# Nanobody substitutions against nucleoid-associated protein KDL44_09820

Target, bacterial nucleoid-associated protein KDL44_09820: MNMKKMLKEAQRLQQKMQEDMDRASEQLEGERIEGSSGGGLVTVVVNGHKQIVSVQIKKEAVDPEDVETLEDLVFAAAQSALSAAEARNNEVMEAVQSASMPTGIGGMLGM

Starting nanobody, numbered sequentially along the chain: QVQLVESGGGLVQAGGSLRLSCAASGFTVSSNIMHWYRQAPGKEREWVAAIISKKGRTHYADSVKGRFTISRDNAKNTVYLQMNSLKPEDTAVYYCNVLRKLGRYGAEYYWGQGTQVTVSS

Predicted complex (target, then binder):
């Protein structure tokens, strides 16, 4: 295979990878991933890009004389949601890279 | 180092009672959010109860309200789950859990190893 043909193939694969990444990005934006704390006293929903979609706080979680507890509940729910979204984002993006990478490169990296 | 050790599980007849204990070390139970969770075979872990503030406010899952009581003994640094009117569907491994504040930047959950509760018909 000459150098000019190899460059043209690499450009076609790069374009396909970009299209697959754009489609995956749209999918992740539409996903809803929930994290909660205190048995559901606080619930945070994020999308697959780790953007916050909603926060719900039950009134039973609220005590004006103990704001620190509410802060901890919100932090824990958000941390749970963001961790799950990161795992989901990694899963989706790895699938795109594995499907779109040149066969020789993927096989040589031991993937 | 944070440690949670559950005890008090066992075999009990339906309608009976058990009291679970969670002995804590490495932190103060009265200054942290303490939970009980349970997991039946083949099911996801489910929240049961919490004692969530310095004032000791308590919260319960609907499935255990009126039957279970979470409490704590600050002098012994121990959290309890009094389980009354037990049903076969209460059969599970019960876990103690703390939501521990890590300085000013966060909080993390820590888990005990669990104690088995089996309720026979």
């Amino acid at each position: 295979m000459n150098m000019k043909k190899m460059l043209k193939e690499a450009q076609r694969l790069q374009q396909k990878m970009q299209e697959d990444m754009d489609r995956a990005s749209e999918q992740l934006e539409g996903e809803r991933i929930e994290g909660s704390s205190g048995g559901g006293l606080v619930t945070v929903v994020v999308n697959g890009h780790k953007q916050i979609v909603s926060v719900q706080i039950k009134k039973e979680a609220v005590d004006p004389e103990d704001v620190e507890t509410l802060e901890d509940l919100v932090f824990a729910a958000a941390q749970s949601a963001l961790s799950a979204a990161e795992a989901r984002n990694n899963e989706v993006m790895e699938a795109v890279q594995s499907a779109s990478m040149p066969t020789g490169i993927g096989g040589m990296l031991g993937m | 180092q944070v440690q949670l050790v559950e005890s008090g599980g066992g075999l009990v007849q339906a309608g009976g009672s058990l009291r679970l204990s969670c002995a804590a070390s490495g932190f103060t139970v009265s200054s942290n959010i303490m939970h009980w969770y349970r997991q039946a075979p083949g099911k996801e872990r489910e929240w049961v109860a919490a004692i969530i503030s310095k004032k000791g406010r308590t919260h319960y899952a609907d499935s255990v309200k009126g039957r279970f009581t979470i409490s704590r003994d600050n002098a012994k640094n121990t959290v309890y789950l009094q389980m009354n009117s037990l049903k076969p569907e209460d059969t599970a491994v019960y876990y103690c859990n703390v939501l521990r504040k890590l300085g000013r930047y966060g909080a993390e959950y820590y888990w005990g190893q669990g104690t088995q509760v089996t309720v026979s018909s």

All structures and outcomes here are computed rather than measured, so the predicted binding effects may be mistaken.

## Trial 1: p.Tyr105Arg and p.Gly106Arg

What follows from placing neighboring arginines in the binder's CDR3?

Prediction: Computed binding goes down, so the starting design remains the parent sequence, the best so far. Tyr105 and Gly106 only graze target Phe75, and the variant has no reliable pose. Long, charged side chains may suit this aromatic surface poorly.

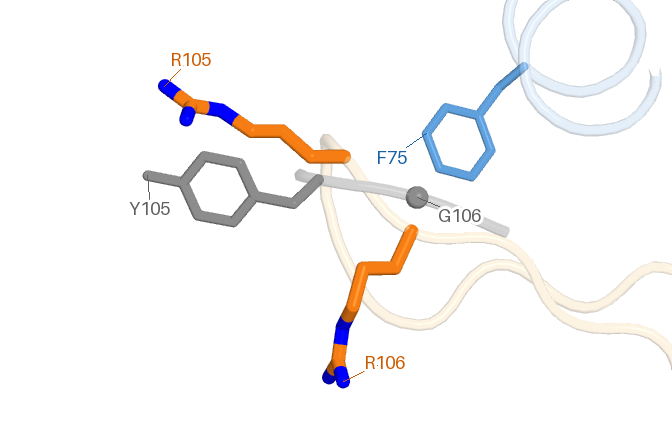
Substitutions p.Tyr105Arg and p.Gly106Arg near target Phe75, with old side chains gray, new ones orange and target residues blue. These views use one predicted model apiece and draw its polar contacts as dashes; a bond that most other predictions lack is treated as absent in the text.

## Trial 2: p.Ile33Leu and p.Ser53Asp

How does the binder fare with leucine in CDR1 and aspartate in CDR2?

Prediction: The pair is predicted to be tolerated, with essentially no change, and is not kept. Leu33 retains isoleucine's contact with target Leu73 but loses Thr69. Ser53 only brushes target Asp66 and Thr69, whereas Asp53 rests against Thr69 and brings negative charge near Asp63 and Asp66. Added contact and repulsion may cancel.

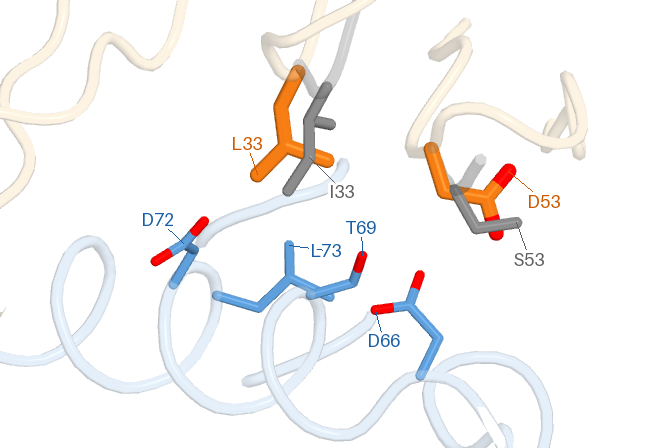
Substitutions p.Ile33Leu and p.Ser53Asp with target Asp66, Thr69, Asp72 and Leu73.

## Trial 3: p.Ser31Thr and p.Lys101Arg

What do these conservative substitutions in CDR1 and CDR3 do?

Prediction: The variant outperforms the parent sequence in silico, and both substitutions are kept. Binder residue 31 makes no lasting contact in either form. Lys101 lies against target Asp72 and forms a salt bridge with Glu68, while Arg101 moves that bridge to Asp72. Binder His59 stops leaning on target Glu60. The new pairing may help, but neither substitution is tested alone.

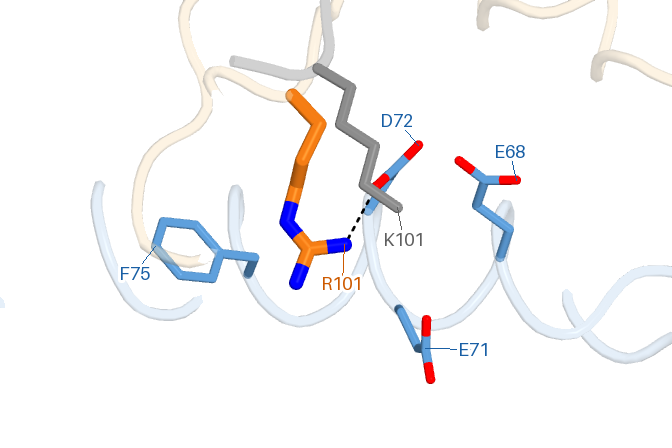
Substitution p.Lys101Arg with target Glu68, Glu71, Asp72 and Phe75.

## Trial 4: p.Ile33Gln and p.Gly106Val

What happens with a polar residue in CDR1 and a branched one in CDR3?

Prediction: The predicted effect is negative, and the parent sequence stands. Ile33 sits against target Thr69 and Leu73, and Gly106 skims Phe75 and Gln79. The variant cannot be placed with confidence. Glutamine may be too polar beside Leu73, or valine may restrict the loop.

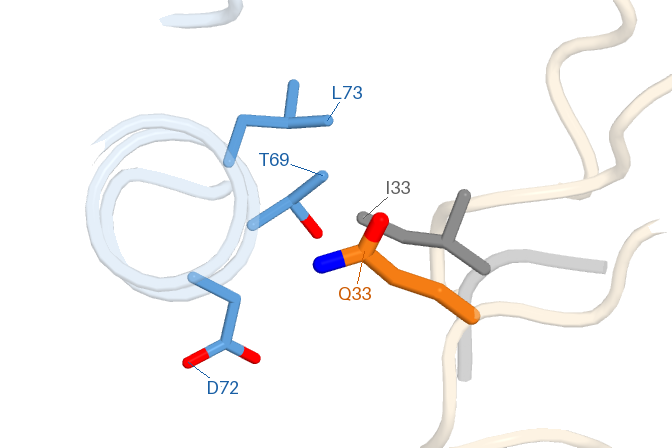
Substitution p.Ile33Gln with target Thr69, Asp72 and Leu73.

## Trial 5: p.Ile33Thr, p.Lys55Glu and p.Gly106Leu

How does a substitution in each CDR, including a charge reversal, turn out?

Prediction: The combination is predicted to be severely damaging and is dropped. Lys55 forms salt bridges with Asp63 and Glu65 in an acidic target loop, which would probably repel glutamate. Threonine also offers target Leu73 less nonpolar surface, and leucine adds bulk near Phe75. With no dependable pose, these causes cannot be separated.

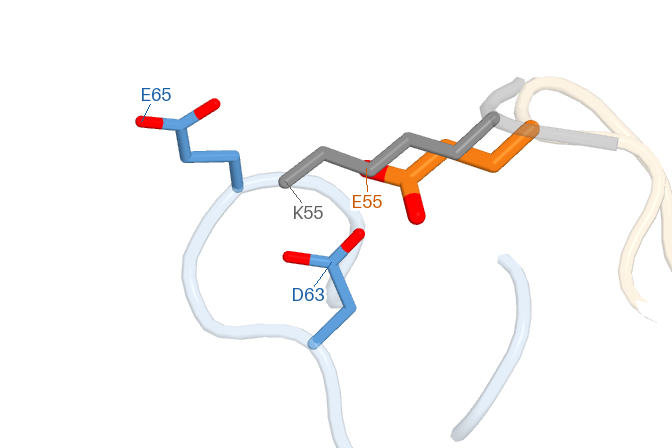
Substitution p.Lys55Glu with target Asp63 and Glu65.

## Trial 6: p.Ile52Leu and p.Leu99Phe

What comes of reshaping hydrophobic side chains in CDR2 and CDR3?

Prediction: Computed binding goes up, and both substitutions enter the parent sequence. Leu52 meets target Leu41 and Thr69, as isoleucine does. Leu99 touches target Asp72 and Ala76, whereas Phe99 touches Phe75 and Ala76, plausibly a better match for a nonpolar side chain. Binder Lys54 also gains a salt bridge with target Glu68, and binder Arg101 reaches target Phe75.

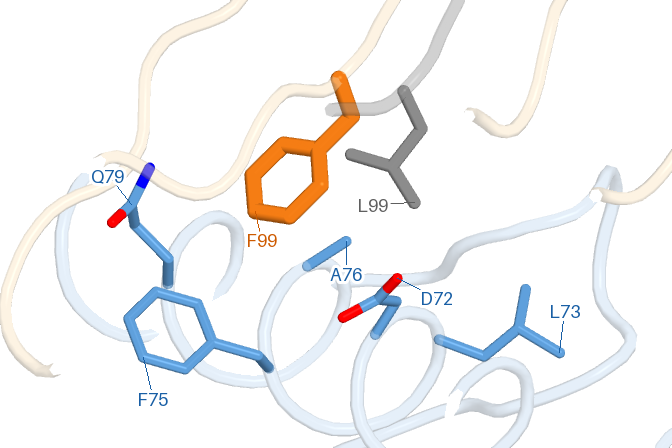
Substitution p.Leu99Phe with target Asp72, Leu73, Phe75, Ala76 and Gln79.

## Trial 7: p.Leu52Trp and p.Ser53His

How do adjacent rings in CDR2 affect the design?

Prediction: The variant is far inferior by the score and is discarded. Trp52 keeps target Leu41 and Thr69 and adds Glu60, Ala61 and Leu73. His53 preserves serine's hydrogen bond to target Thr69 and presses against Glu68 and Thr69. The added contacts do not explain the loss, though crowding is possible.

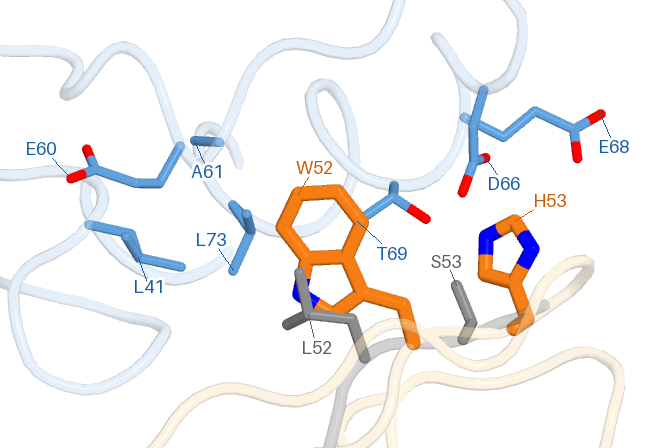
Substitutions p.Leu52Trp and p.Ser53His with target Leu41, Glu60, Ala61, Glu68, Thr69 and Leu73.

## Trial 8: p.Leu52Phe and p.Ser53Thr

What about phenylalanine and threonine at the same positions?

Prediction: This pair underperforms in silico, leaving the parent sequence unchanged. Phe52 has leucine's partners, and Thr53 hydrogen-bonds to target Asp66 as well as Thr69. Binder Ile33 gains contact with Thr69, but binder Lys54 loses its salt bridge to target Glu68. Extra bulk here may unsettle the neighboring lysine.

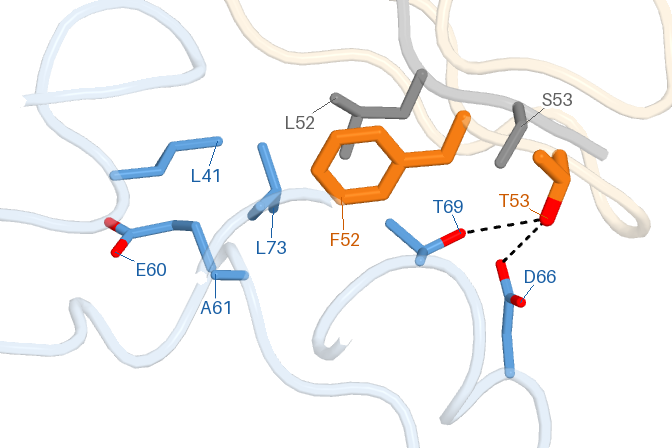
Substitutions p.Leu52Phe and p.Ser53Thr with target Leu41, Asp66, Thr69 and Leu73.

## Trial 9: p.Arg57Tyr and p.Arg101Lys

What is the effect of replacing arginines in CDR2 and CDR3?

Prediction: Computed binding goes down, and neither substitution is kept. Arg57 hydrogen-bonds to the backbone of target Glu60, while Tyr57 instead touches and hydrogen-bonds to Asp63. Lys101 matches arginine's contacts with target Asp72 and Phe75. Losing the backbone bond and a positive charge beside an acidic loop therefore seems the likelier cause.

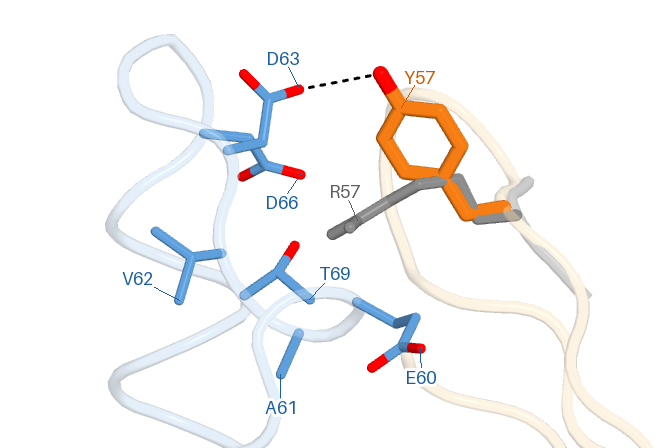
Substitution p.Arg57Tyr with target Glu60, Ala61, Val62, Asp63 and Asp66.

## Trial 10: p.Gly103Asp, p.Ala107Gly and p.Tyr109Asp

How does CDR3 respond to added aspartates and a relocated glycine?

Prediction: The set is predicted to be advantageous and is carried forward whole. Ala107 rests on target Phe75, whereas Gly107 forms a backbone hydrogen bond with Gln79, perhaps thanks to its flexibility. Residue 103 stays clear of the target, and Asp109 loses tyrosine's faint contact with target Ala76, Gln79 and Ser80. At target Thr69, binder Ile33 gains contact and binder Ser53 loses its hydrogen bond. No single substitution can take the credit.

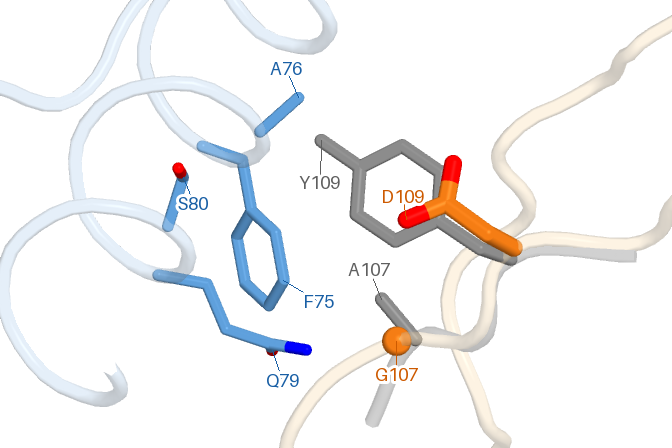
Substitutions p.Ala107Gly and p.Tyr109Asp with target Phe75, Ala76, Gln79 and Ser80.

## Trial 11: p.Phe99Leu and p.Glu108Leu

What happens when both CDR3 positions become leucine?

Prediction: The variant is inferior by the score and is set aside. Leu99 meets target Phe75, Ala76 and Gln79, as phenylalanine does, but may cover them less fully. Leu108 loses glutamate's slight touch on target Gln79. Among other shifts, binder Lys54 loses a salt bridge with target Asp66, which may also contribute.

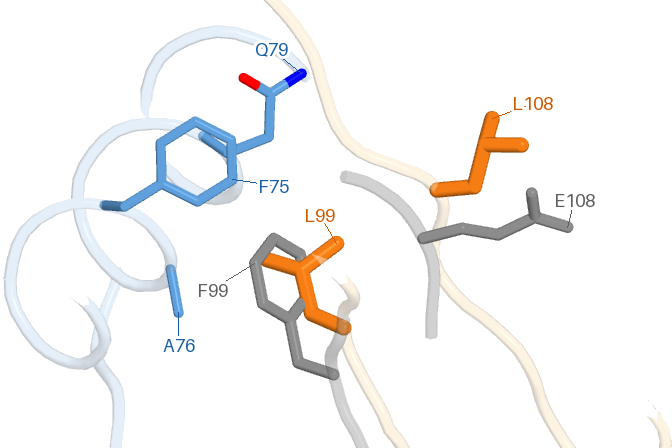
Substitutions p.Phe99Leu and p.Glu108Leu with target Phe75, Ala76 and Gln79.

## Trial 12: p.Arg101Lys and p.Glu108Arg

How does lysine at 101 fare alongside a charge reversal in CDR3?

Prediction: The predicted effect is positive, and both substitutions join the parent sequence. Lys101 keeps the salt bridge to target Asp72 and the contact with Phe75. Arg108 has no persistent partner, where glutamate grazes target Gln79. Binder Ser53 regains its bond to target Thr69, while binder Ile33 and Lys55 lose close contact with Thr69 and Asp63, respectively. These contacts do not clearly explain the gain, but added positive charge may suit this acidic face.

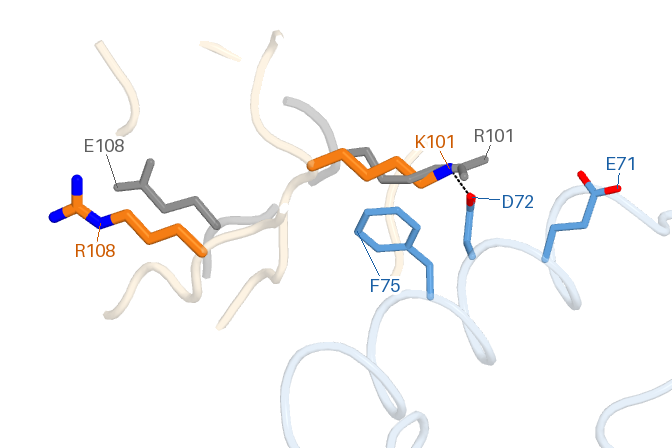
Substitutions p.Arg101Lys and p.Glu108Arg with target Glu71, Asp72 and Phe75.

## Trial 13: p.Phe99Gly and p.Gly106Thr

What follows from removing one CDR3 side chain and adding another?

Prediction: The design underperforms in silico and is not retained. Gly99 gives up phenylalanine's hold on target Phe75, Ala76 and Gln79. Residue 106 goes from skimming target Phe75 and Gln79 to skimming Ser83, and binder Gly107 loses its bond to Gln79. New contacts elsewhere, including binder Leu52 with target Leu73, apparently do not compensate.

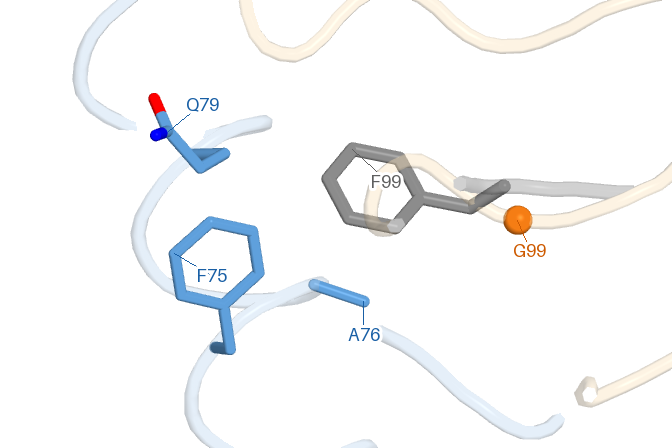
Substitution p.Phe99Gly with target Phe75, Ala76 and Gln79.

## Trial 14: p.Lys54Thr and p.Gly107Asp

What do threonine in CDR2 and aspartate in CDR3 bring?

Prediction: Computed binding goes down sharply, so the parent sequence stays. Lys54 forms salt bridges with target Asp66 and Glu68, which threonine cannot do. Aspartate may also disturb the backbone shape that lets Gly107 bond to target Gln79. The variant's pose is too uncertain to tell.

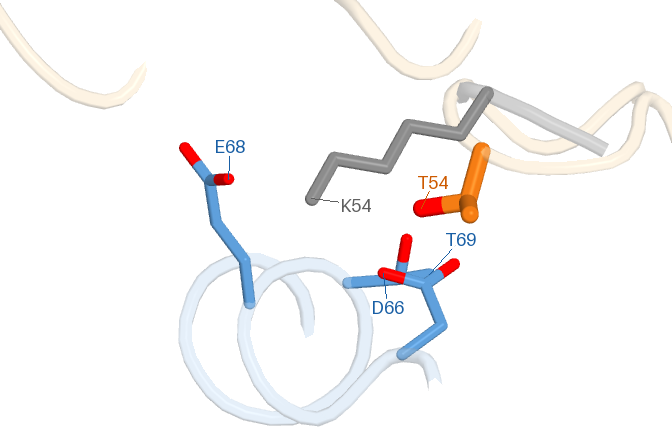
Substitution p.Lys54Thr, laid onto the parent sequence's pose, with target Asp66, Glu68 and Thr69.

## Trial 15: p.Lys54Phe and p.Gly107Met

How do hydrophobic residues fare at those positions?

Prediction: The predicted effect is strongly negative, and the pair is dropped. Again no trustworthy pose emerges. Phenylalanine offers target Asp66 and Glu68 no countercharge, and methionine may hinder the backbone's approach to Gln79. Either could be responsible.

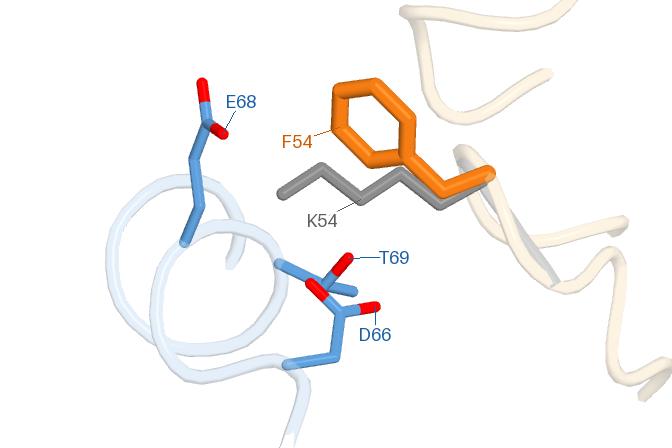
Substitution p.Lys54Phe, laid onto the parent sequence's pose, with target Asp66, Glu68 and Thr69.

## Trial 16: p.Lys54Arg and p.Lys101Arg

What happens when these CDR2 and CDR3 lysines become arginines?

Prediction: The variant is inferior by the score, and the parent sequence is retained. Arg54 keeps the salt bridges to target Asp66 and Glu68 and adds a hydrogen bond to Thr69. Arg101 still meets target Asp72 and Phe75, and binder Lys55 settles against target Asp63. The contacts leave the decline unexplained.

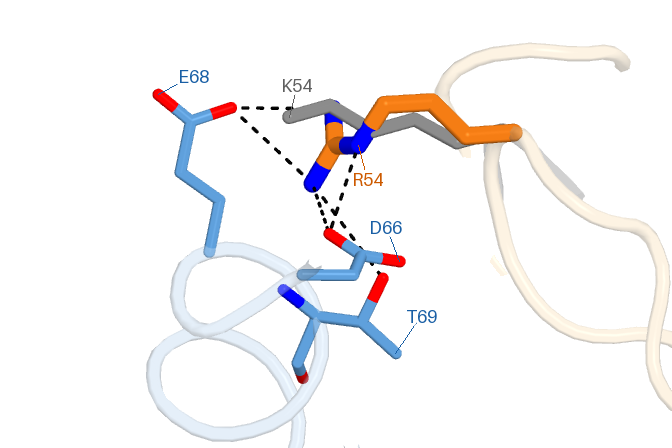
Substitution p.Lys54Arg with target Asp66, Glu68 and Thr69.

## The resulting design

The best design comes from trial 12: QVQLVESGGGLVQAGGSLRLSCAASGFTVSTNIMHWYRQAPGKEREWVAAILSKKGRTHYADSVKGRFTISRDNAKNTVYLQMNSLKPEDTAVYYCNVFRKLDRYGGRDYWGQGTQVTVSS

It carries p.Ser31Thr, p.Ile52Leu, p.Leu99Phe, p.Gly103Asp, p.Ala107Gly, p.Glu108Arg and p.Tyr109Asp, with position 101 back to lysine. It far outperforms the starting design in silico, and its interface is predicted with moderate confidence.

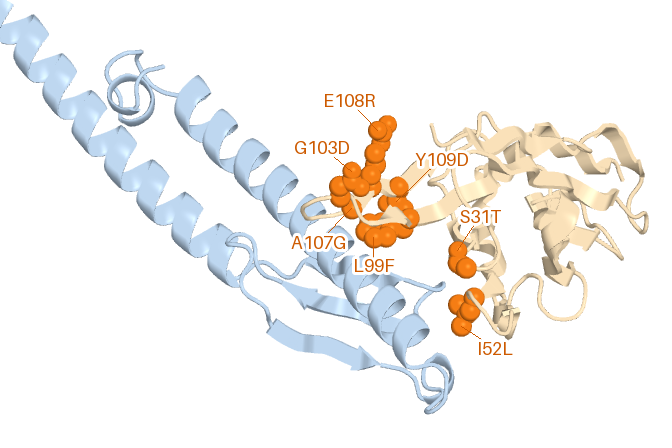
The final complex, with the target pale blue, the binder pale orange and side chains that differ from the start as orange spheres.

## What this target wants from a binder

The predictions favor positive side chains facing the target's acidic residues: binder Lys54 at Asp66 and Glu68, Lys55 at Asp63, Arg57 at the Glu60 backbone, and Lys101 at Asp72. Arginine at 101 makes similar contacts, and neither form is clearly preferred.

They also favor well-fitted nonpolar contacts: binder Phe99 against target Phe75, Ala76 and Gln79, isoleucine or perhaps leucine at 33 against Leu73, and Leu52 against Leu41 and Thr69. Small binder residues supply hydrogen bonds, Ser53 to target Thr69 and the Gly107 backbone to Gln79. Binder His35 and Trp47 at the target's Gly38–Gly39 loop, and His59 at Leu41, complete the interface but are never varied.

In the binder, the predictions argue against aromatic bulk at 52, polar residues at 33, a smaller side chain at 99, lost positive charge at 54, 55 or 57, and replacing glycine at 106 or 107. Every trial combines substitutions, so each of these preferences is an inference.